# Reshaping a minibinder against ejaculatory bulb-specific protein 3

The target was ejaculatory bulb-specific protein 3 from the springtail Folsomia candida.

Target sequence: MGTKFVFLVAAAVMMMLTQTTTGQGVTSEILERINVDTYLQNRRLVEYHINCLLYSGPCDKIGNEIKRLFNSLRYAGITTTECRVCNPDQQRRLAKVARHWQTNYPKAWRDLNEAMRN

The starting binder, 80 residues long: QSSSSLSPEIEARLRELLRKALKATGLSDERIEEIVDEAIAAAREDRSKVVNILFDAYEEAGATYPGMFDHELFEVLFPA

Predicted starting complex, target first:
Amino acid sequence: MGTKFVFLVAAAVMMMLTQTTTGQGVTSEILERINVDTYLQNRRLVEYHINCLLYSGPCDKIGNEIKRLFNSLRYAGITTTECRVCNPDQQRRLAKVARHWQTNYPKAWRDLNEAMRN
Amino acid sequence: QSSSSLSPEIEARLRELLRKALKATGLSDERIEEIVDEAIAAAREDRSKVVNILFDAYEEAGATYPGMFDHELFEVLFPA
């Protein structure tokens, strides 16, 4: 259950951040339309959003979208390990984001997974 | 990141979005224009470099970061 389950849960959460309409589930169109590789390269920006999401740091409009999406997923009890609503490209993007967090932000990764269980 | 990635239309829009993002800093209009010029020069090389310039401007001003990135600015800085 450990690392593999935790990885898949976080990947699903990040992927679900791409939806912005209530009729189509939980996504954010803006987060789906950006280049995640370029975004992830900016450590200050990623850390800024991590602090917004997990550590009561200040939130910009993007951070508020991430926070709202994450809280909606927690409230709905979504724990899927495969993101059954994701297409293959979305799943590849989530895997890339998850690996990056696991490698570069291991405490945030653990805290995110704990937050998903609570 | 080719020279075509920052067309005159995109550059004009980015300048407007950057001025909007920097208004909250309380920096003088003159200082804001200097930062915008620096940011546009950086964006021609790599749009993601604008992010650090904005963070540096907010630190210079002692300002918090709420509202720094709106959706349109974010999409321009990280094109698919």

The site spanned target helices and loops, where nonpolar and aromatic residues (I30, I34, Y39, L45, Y48, I62) lay alongside the positive charges of R33 and R44. All structures and binding effects described here came from computation rather than experiment. Each mutant was made from the template, meaning the best binder so far, and compared with it.

## E59Y, D70M and F78Y

Binder E59, in helix 3, formed a salt bridge with target R44, while loop residue D70 grazed target K61 and I62. F78, in the binder's tail, rested against target I34, T38, Y39 and L45 and shared a backbone hydrogen bond with N35.

The mutant ranked far lower. It could not be placed confidently on the target, so the cause remained uncertain, though losing the acid beside target R44 may have contributed.

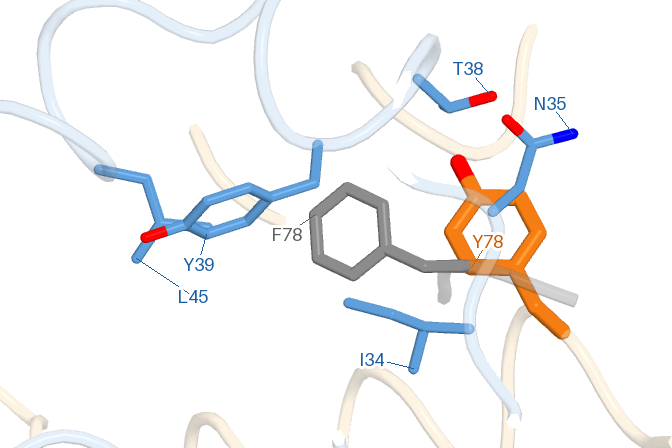
F78Y laid onto the template's pose near target I34, T38 and Y39, with the old side chain gray, the new one orange and target residues blue. Here and below, any dashes link polar atoms that lie close in one sampled model; the text goes by what most predictions agree on, which may be fewer bonds.

## H71P

In helix 4, binder H71 lay against target I30, I62 and E65. With proline there, predicted affinity was about the same, and the template was kept. Proline touched only target I62, suggesting that histidine's other contacts added little.

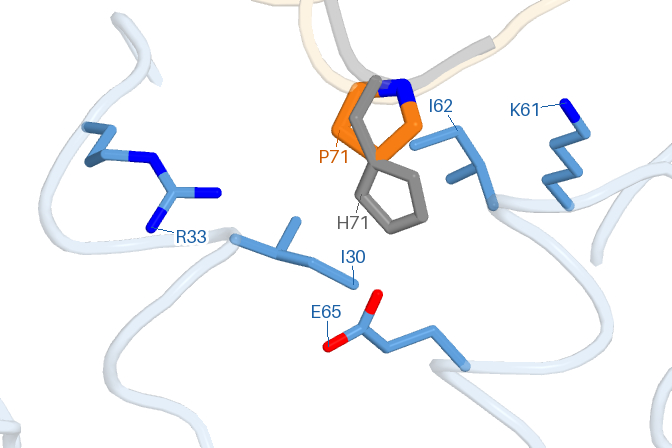
H71P beside target I30, I62 and E65.

## S48T, N52F and P79S

These binder positions made only glancing contact: S48 with target T38 and N42, N52 with target N42 and R44, and P79 with target N35.

The predicted effect was strongly negative. Threonine engaged target T38 and N42, phenylalanine leaned on R44, and serine skimmed R33 and I34. However, binder F74 lost target H49 and binder E75 lost target I30, so gains at the rim may have unseated helix 4.

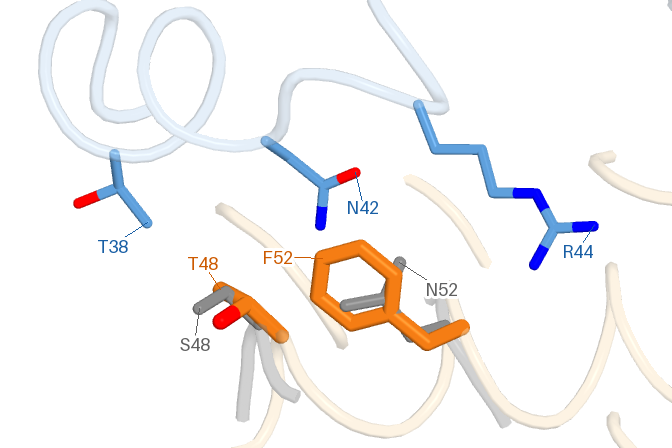
S48T and N52F with target T38, N42 and R44.

## D56G, E75D and F78L

Binder D56 paired with target R44, binder E75 paired with target R33 while touching I30, and binder F78 covered the patch around target Y39.

Predicted affinity decreased sharply. Aspartate kept the salt bridge to target R33 and leucine the backbone bond to target N35, but both positions lost their packing, and glycine made no lasting contact. Glycine also tends to loosen helices, another possible cost.

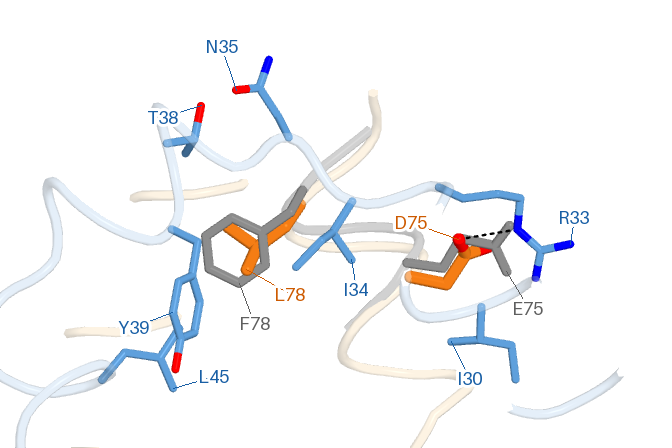
F78L and E75D near target I30, R33, N35 and Y39.

## N52F, F69Y and E75D

Binder F69 sat in a loop against target L45 and D60. Binder N52 brushed target N42 and R44, and binder E75 bridged to target R33.

This mutant was expected to be a much weaker binder, and no reliable pose emerged to explain why. Both N52F and E75D had now recurred in unfavorable combinations, though neither was tested alone.

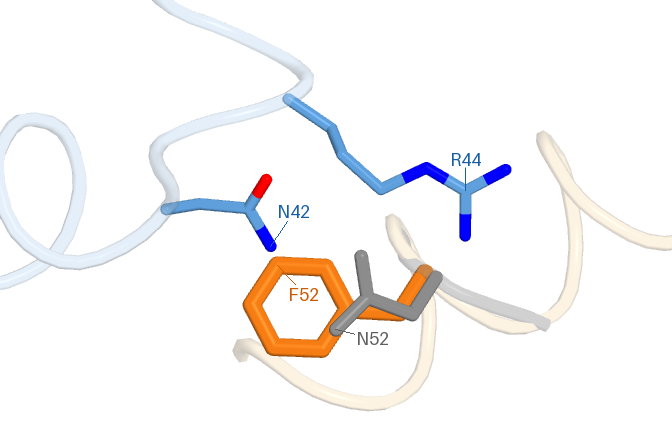
N52F laid onto the template's pose beside target N42 and R44.

## F74L

From helix 4, binder F74 reached among target I34, Y39, L45, H49 and I62. The replacement was predicted to diminish binding. Leucine retained only target I62, and binder H71 and E75 also lost some contact. Although hydrophobic, the shorter, branched side chain probably fitted this surface less well.

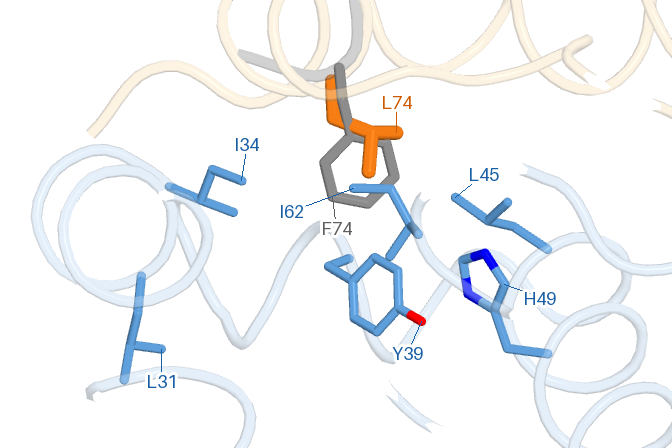
F74L among target I34, Y39, L45, H49 and I62.

## G67E, H71L and F78E

Binder G67 lightly touched target D60, binder H71 met target I30, I62 and E65, and binder F78 lay on the patch around target Y39.

The mutant ranked much lower. E67 grazed target K61, and L71 met target I30 and R33. E78 hydrogen-bonded to target T38 but gave up I34, Y39, L45 and the N35 backbone. A charge likely suited this largely nonpolar patch poorly.

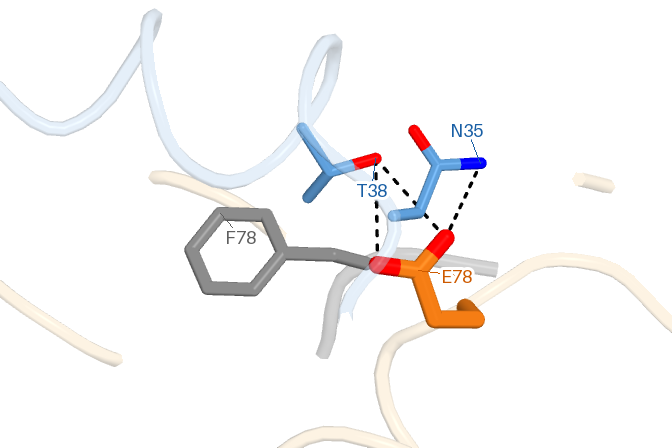
F78E near target N35 and T38, with the old binder laid onto the new pose.

## F55R, P66V and A80F

Binder F55 nestled against target R44, L45 and Y48. Binder P66 skimmed target Y48 and C59, as binder A80 did target R33, I34 and N35.

Together the replacements were predicted to diminish binding greatly. No dependable pose was found, but arginine would plausibly have exchanged nonpolar packing for repulsion from target R44.

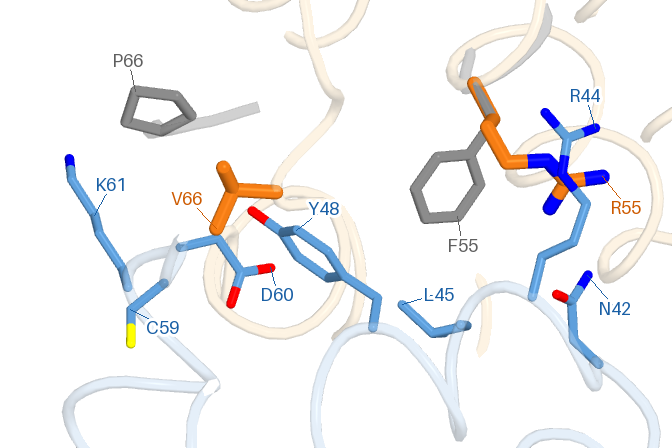
F55R and P66V laid onto the template's pose near target R44, L45, Y48 and C59.

## S5D, P66E and A80Q

Binder S5 had no lasting contact with the target. P66 lay loosely by target Y48 and C59, and the binder's terminal A80 by target R33 to N35.

Predicted affinity increased, and this mutant became the template. Q80 packed against target R33 and I34 and hydrogen-bonded to R93 and the E32 backbone. Binder E66 made only faint contacts and D5 none that lasted, while M68 gained target Y48. Glutamine's longer, polar side chain may have anchored the tail, but its contribution was not isolated.

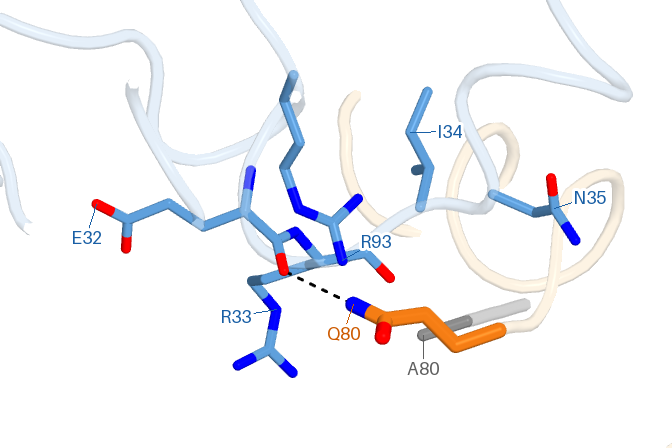
A80Q with target E32, R33, I34 and R93.

## F55Y, E66D and F69I

Binder F55 touched target R44, L45 and Y48, and binder E66 hovered by the target's P58 loop. Binder F69 contacted target L45 and bonded to the K61 backbone.

The predicted effect was large and negative. Tyrosine kept its predecessor's partners and aspartate remained peripheral, but isoleucine lost both the firm packing and the backbone bond. Its branching near the main chain may have fitted the loop poorly.

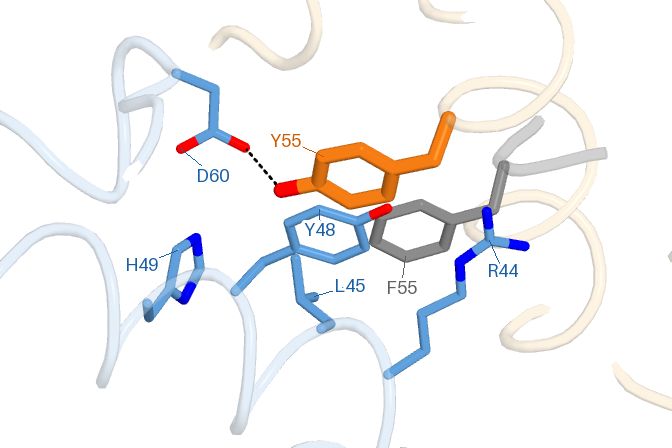
F55Y against target R44, L45 and Y48.

## Y65F, F69N and F74Q

Binder Y65 lay on target Y48 and P58, with its backbone bonded to Y48. Binder F69 and F74 both touched target L45, the latter also spanning the surrounding hydrophobic surface.

The mutant ranked far lower and had no trustworthy pose. Polar amides at binder positions 69 and 74 probably covered that surface poorly, since burying them without hydrogen-bond partners is costly.

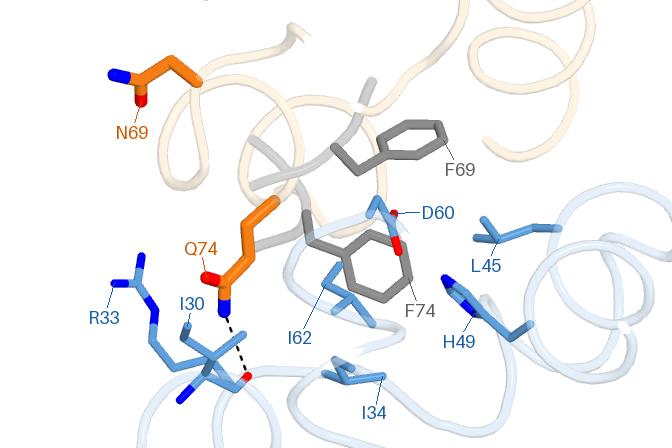
F74Q and F69N near target I34, L45, H49 and I62.

## E59S, E75T and P79V

Binder E59 and E75 formed salt bridges with target R44 and R33, respectively, and binder P79 brushed target N35.

A much weaker binder was expected from this combination. Valine gained target R33, but both salt bridges disappeared and binder F74 lost target L45 and H49. Short, neutral side chains apparently could not stand in for the acids.

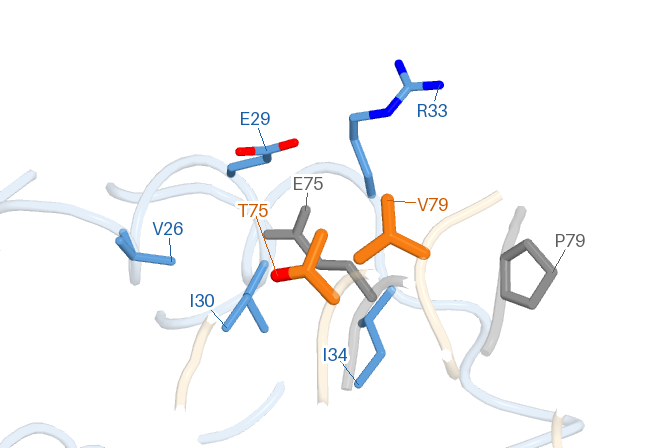
E75T and P79V near target V26, E29, I30 and R33.

## Y65K

Binder Y65 rested on target Y48 and P58 and hydrogen-bonded to Y48 through its own backbone. Lysine was predicted to boost binding and was carried forward.

K65 kept the bond and packing with target Y48 but lost P58, and binder M68 lost target Y48. The contacts did not explain the gain, although the ring was evidently dispensable.

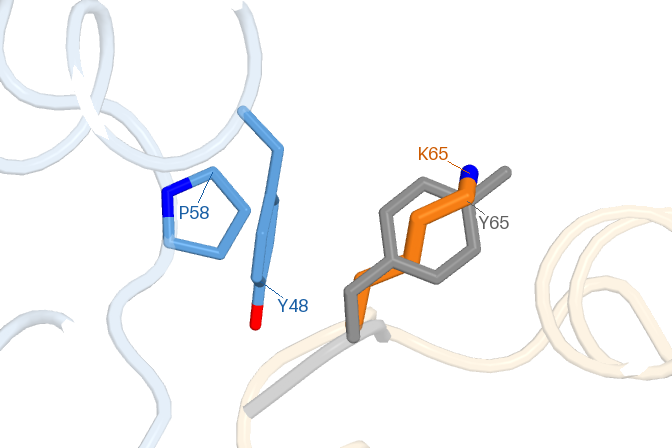
Y65K beside target Y48 and P58.

## F55Y, H71V and P79Y

Binder F55 contacted target R44, L45 and Y48, binder H71 now met target I30, K61 and I62, and binder P79 grazed target N35.

Predicted affinity decreased steeply. Y79 hydrogen-bonded to target R33, but V71 kept only target I30. Binder Y55 lost its packing with target Y48, and binder K65 its bond there. The added hydroxyl may have disturbed this region, although the earlier F55Y mutant had retained that packing.

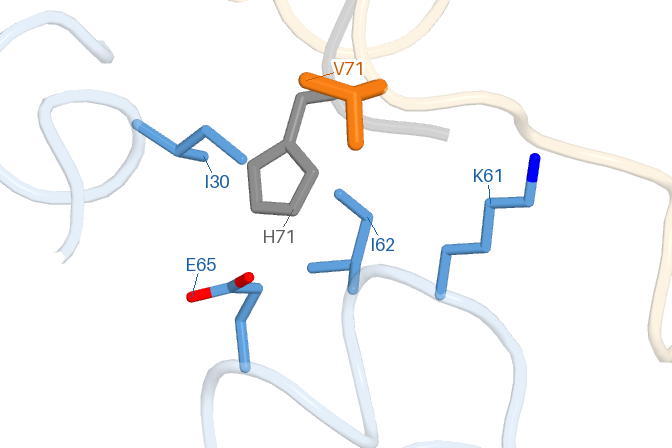
H71V with target I30, K61 and I62.

## E66V, H71E and Q80A

Binder E66 leaned on target P58, and binder H71 on target I30, K61 and I62. Binder Q80 touched target R33 and I34 and bonded to the backbone of E32 and I34.

The predicted effect was roughly neutral, and the template stayed. Valine and alanine made only faint contacts, and glutamate kept just target K61. Unless the replacements offset one another, glutamine's hydrogen bonds mattered less than they had seemed to.

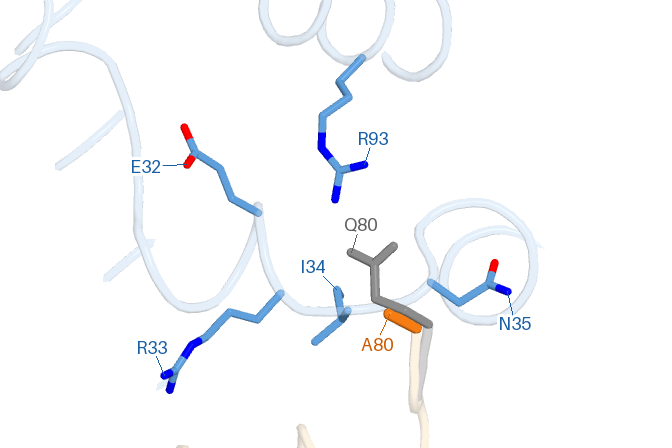
Q80A near target E32, R33 and I34.

## D56E, E66D and F78N

Binder D56 paired with target R44, binder E66 touched target P58, and binder F78 held the target's Y39 patch and N35 backbone.

The mutant ranked lower. Aspartate gained a bond to the target's C59 backbone, but glutamate lost the salt bridge despite keeping the charge. Asparagine traded the ring's contacts for a hydrogen bond to target N42, probably poor compensation for the lost packing.

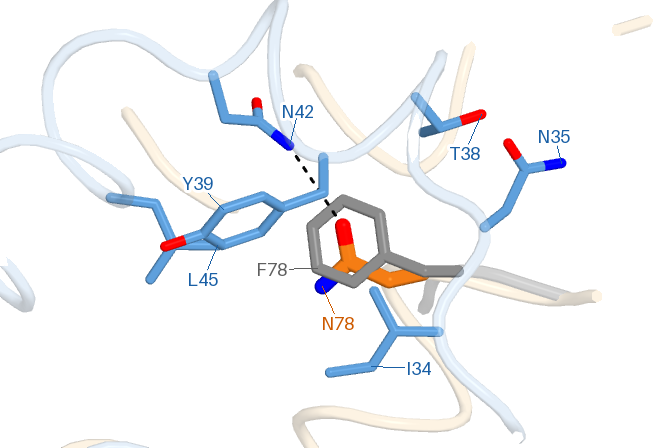
F78N among target N35, T38, Y39 and N42.

## K65Q, F74M and F78L

Binder K65 engaged target Y48. Binder F74 spanned target I30, I34, Y39, L45, H49 and I62, while binder F78 covered target I34, T38, Y39 and L45.

This mutant was expected to be a stronger binder and became the template. Q65 kept the backbone bond to target Y48 and touched P58. M74 lay on target L45 and I62, and binder L78 met target T38 and Y39 while holding the N35 backbone. Binder N52 and E66 gained hydrogen bonds to target N42 and the C59 backbone, respectively.

Flexible methionine may have let the interface settle in a way that leucine at position 74 had not. No replacement was isolated, however, and F78L had earlier appeared in a mutant that ranked far lower.

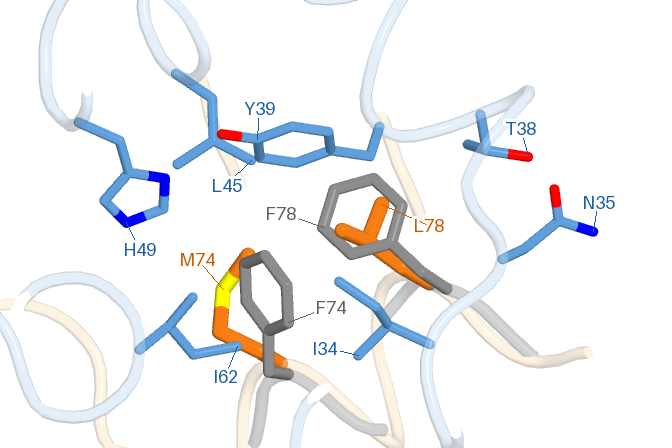
F78L and F74M with target T38, Y39, L45 and I62.

## E59L, Q65R and E66N

Binder E59 bridged to target R44, binder Q65 engaged target Y48 and P58, and binder E66 held target P58 and C59.

The predicted effect was negative, so the template stood. Arginine and asparagine preserved most local contacts, but leucine lost target R44, binder G67 lost its backbone bond to target C59, and binder F69 lost target Y48 and D60. The missing salt bridge and a looser loop were both plausible causes.

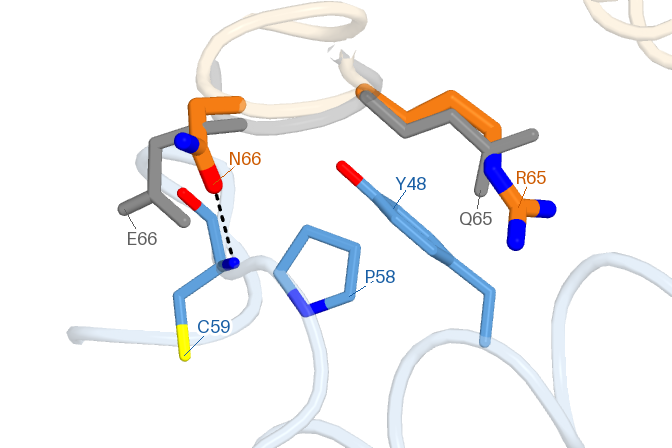
Q65R and E66N beside target Y48, P58 and C59.

## The resulting binder

The best design carried S5D, Y65Q, P66E, F74M, F78L and A80Q. It ranked far higher than the start, and its interface was predicted with confidence.

Final sequence: QSSSDLSPEIEARLRELLRKALKATGLSDERIEEIVDEAIAAAREDRSKVVNILFDAYEEAGATQEGMFDHELMEVLLPQ

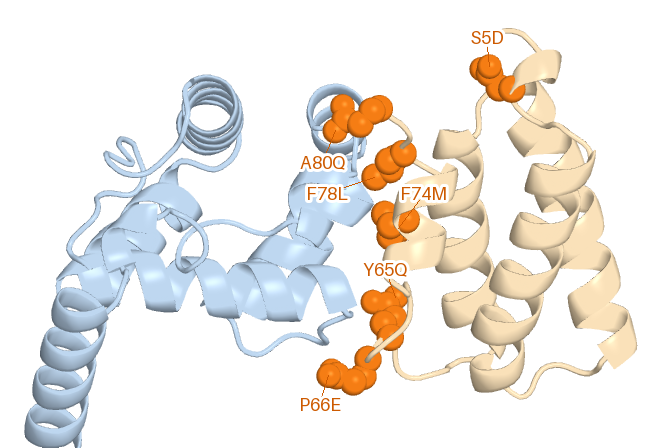
The whole final complex, with the target pale blue, the binder pale orange and side chains that differ from the start as orange spheres.

## What this target wanted

The predictions favored a nonpolar center, with binder F55 and F69 against target L45 and Y48, binder M74 against target L45 and I62, and binder L78 against target T38 and Y39. Phenylalanine also served at positions 74 and 78, whereas leucine at 74 ranked lower.

Around that center, they favored acids facing arginines: binder D56 and E59 opposite target R44, and binder E75 beside target R33. Hydrogen bonds from the binder's backbone tied positions 65, 67 and 78 to target Y48, C59 and N35, respectively. The best design had polar side chains at 65, 66 and 80, though the latter two, like 71, appeared tolerant of some change.

The predictions disfavored replacing binder F55 or F69, removing or resizing those acids, and placing polar side chains at 74 or 78. Those warnings came from combined replacements, so they described recurring patterns rather than individual effects.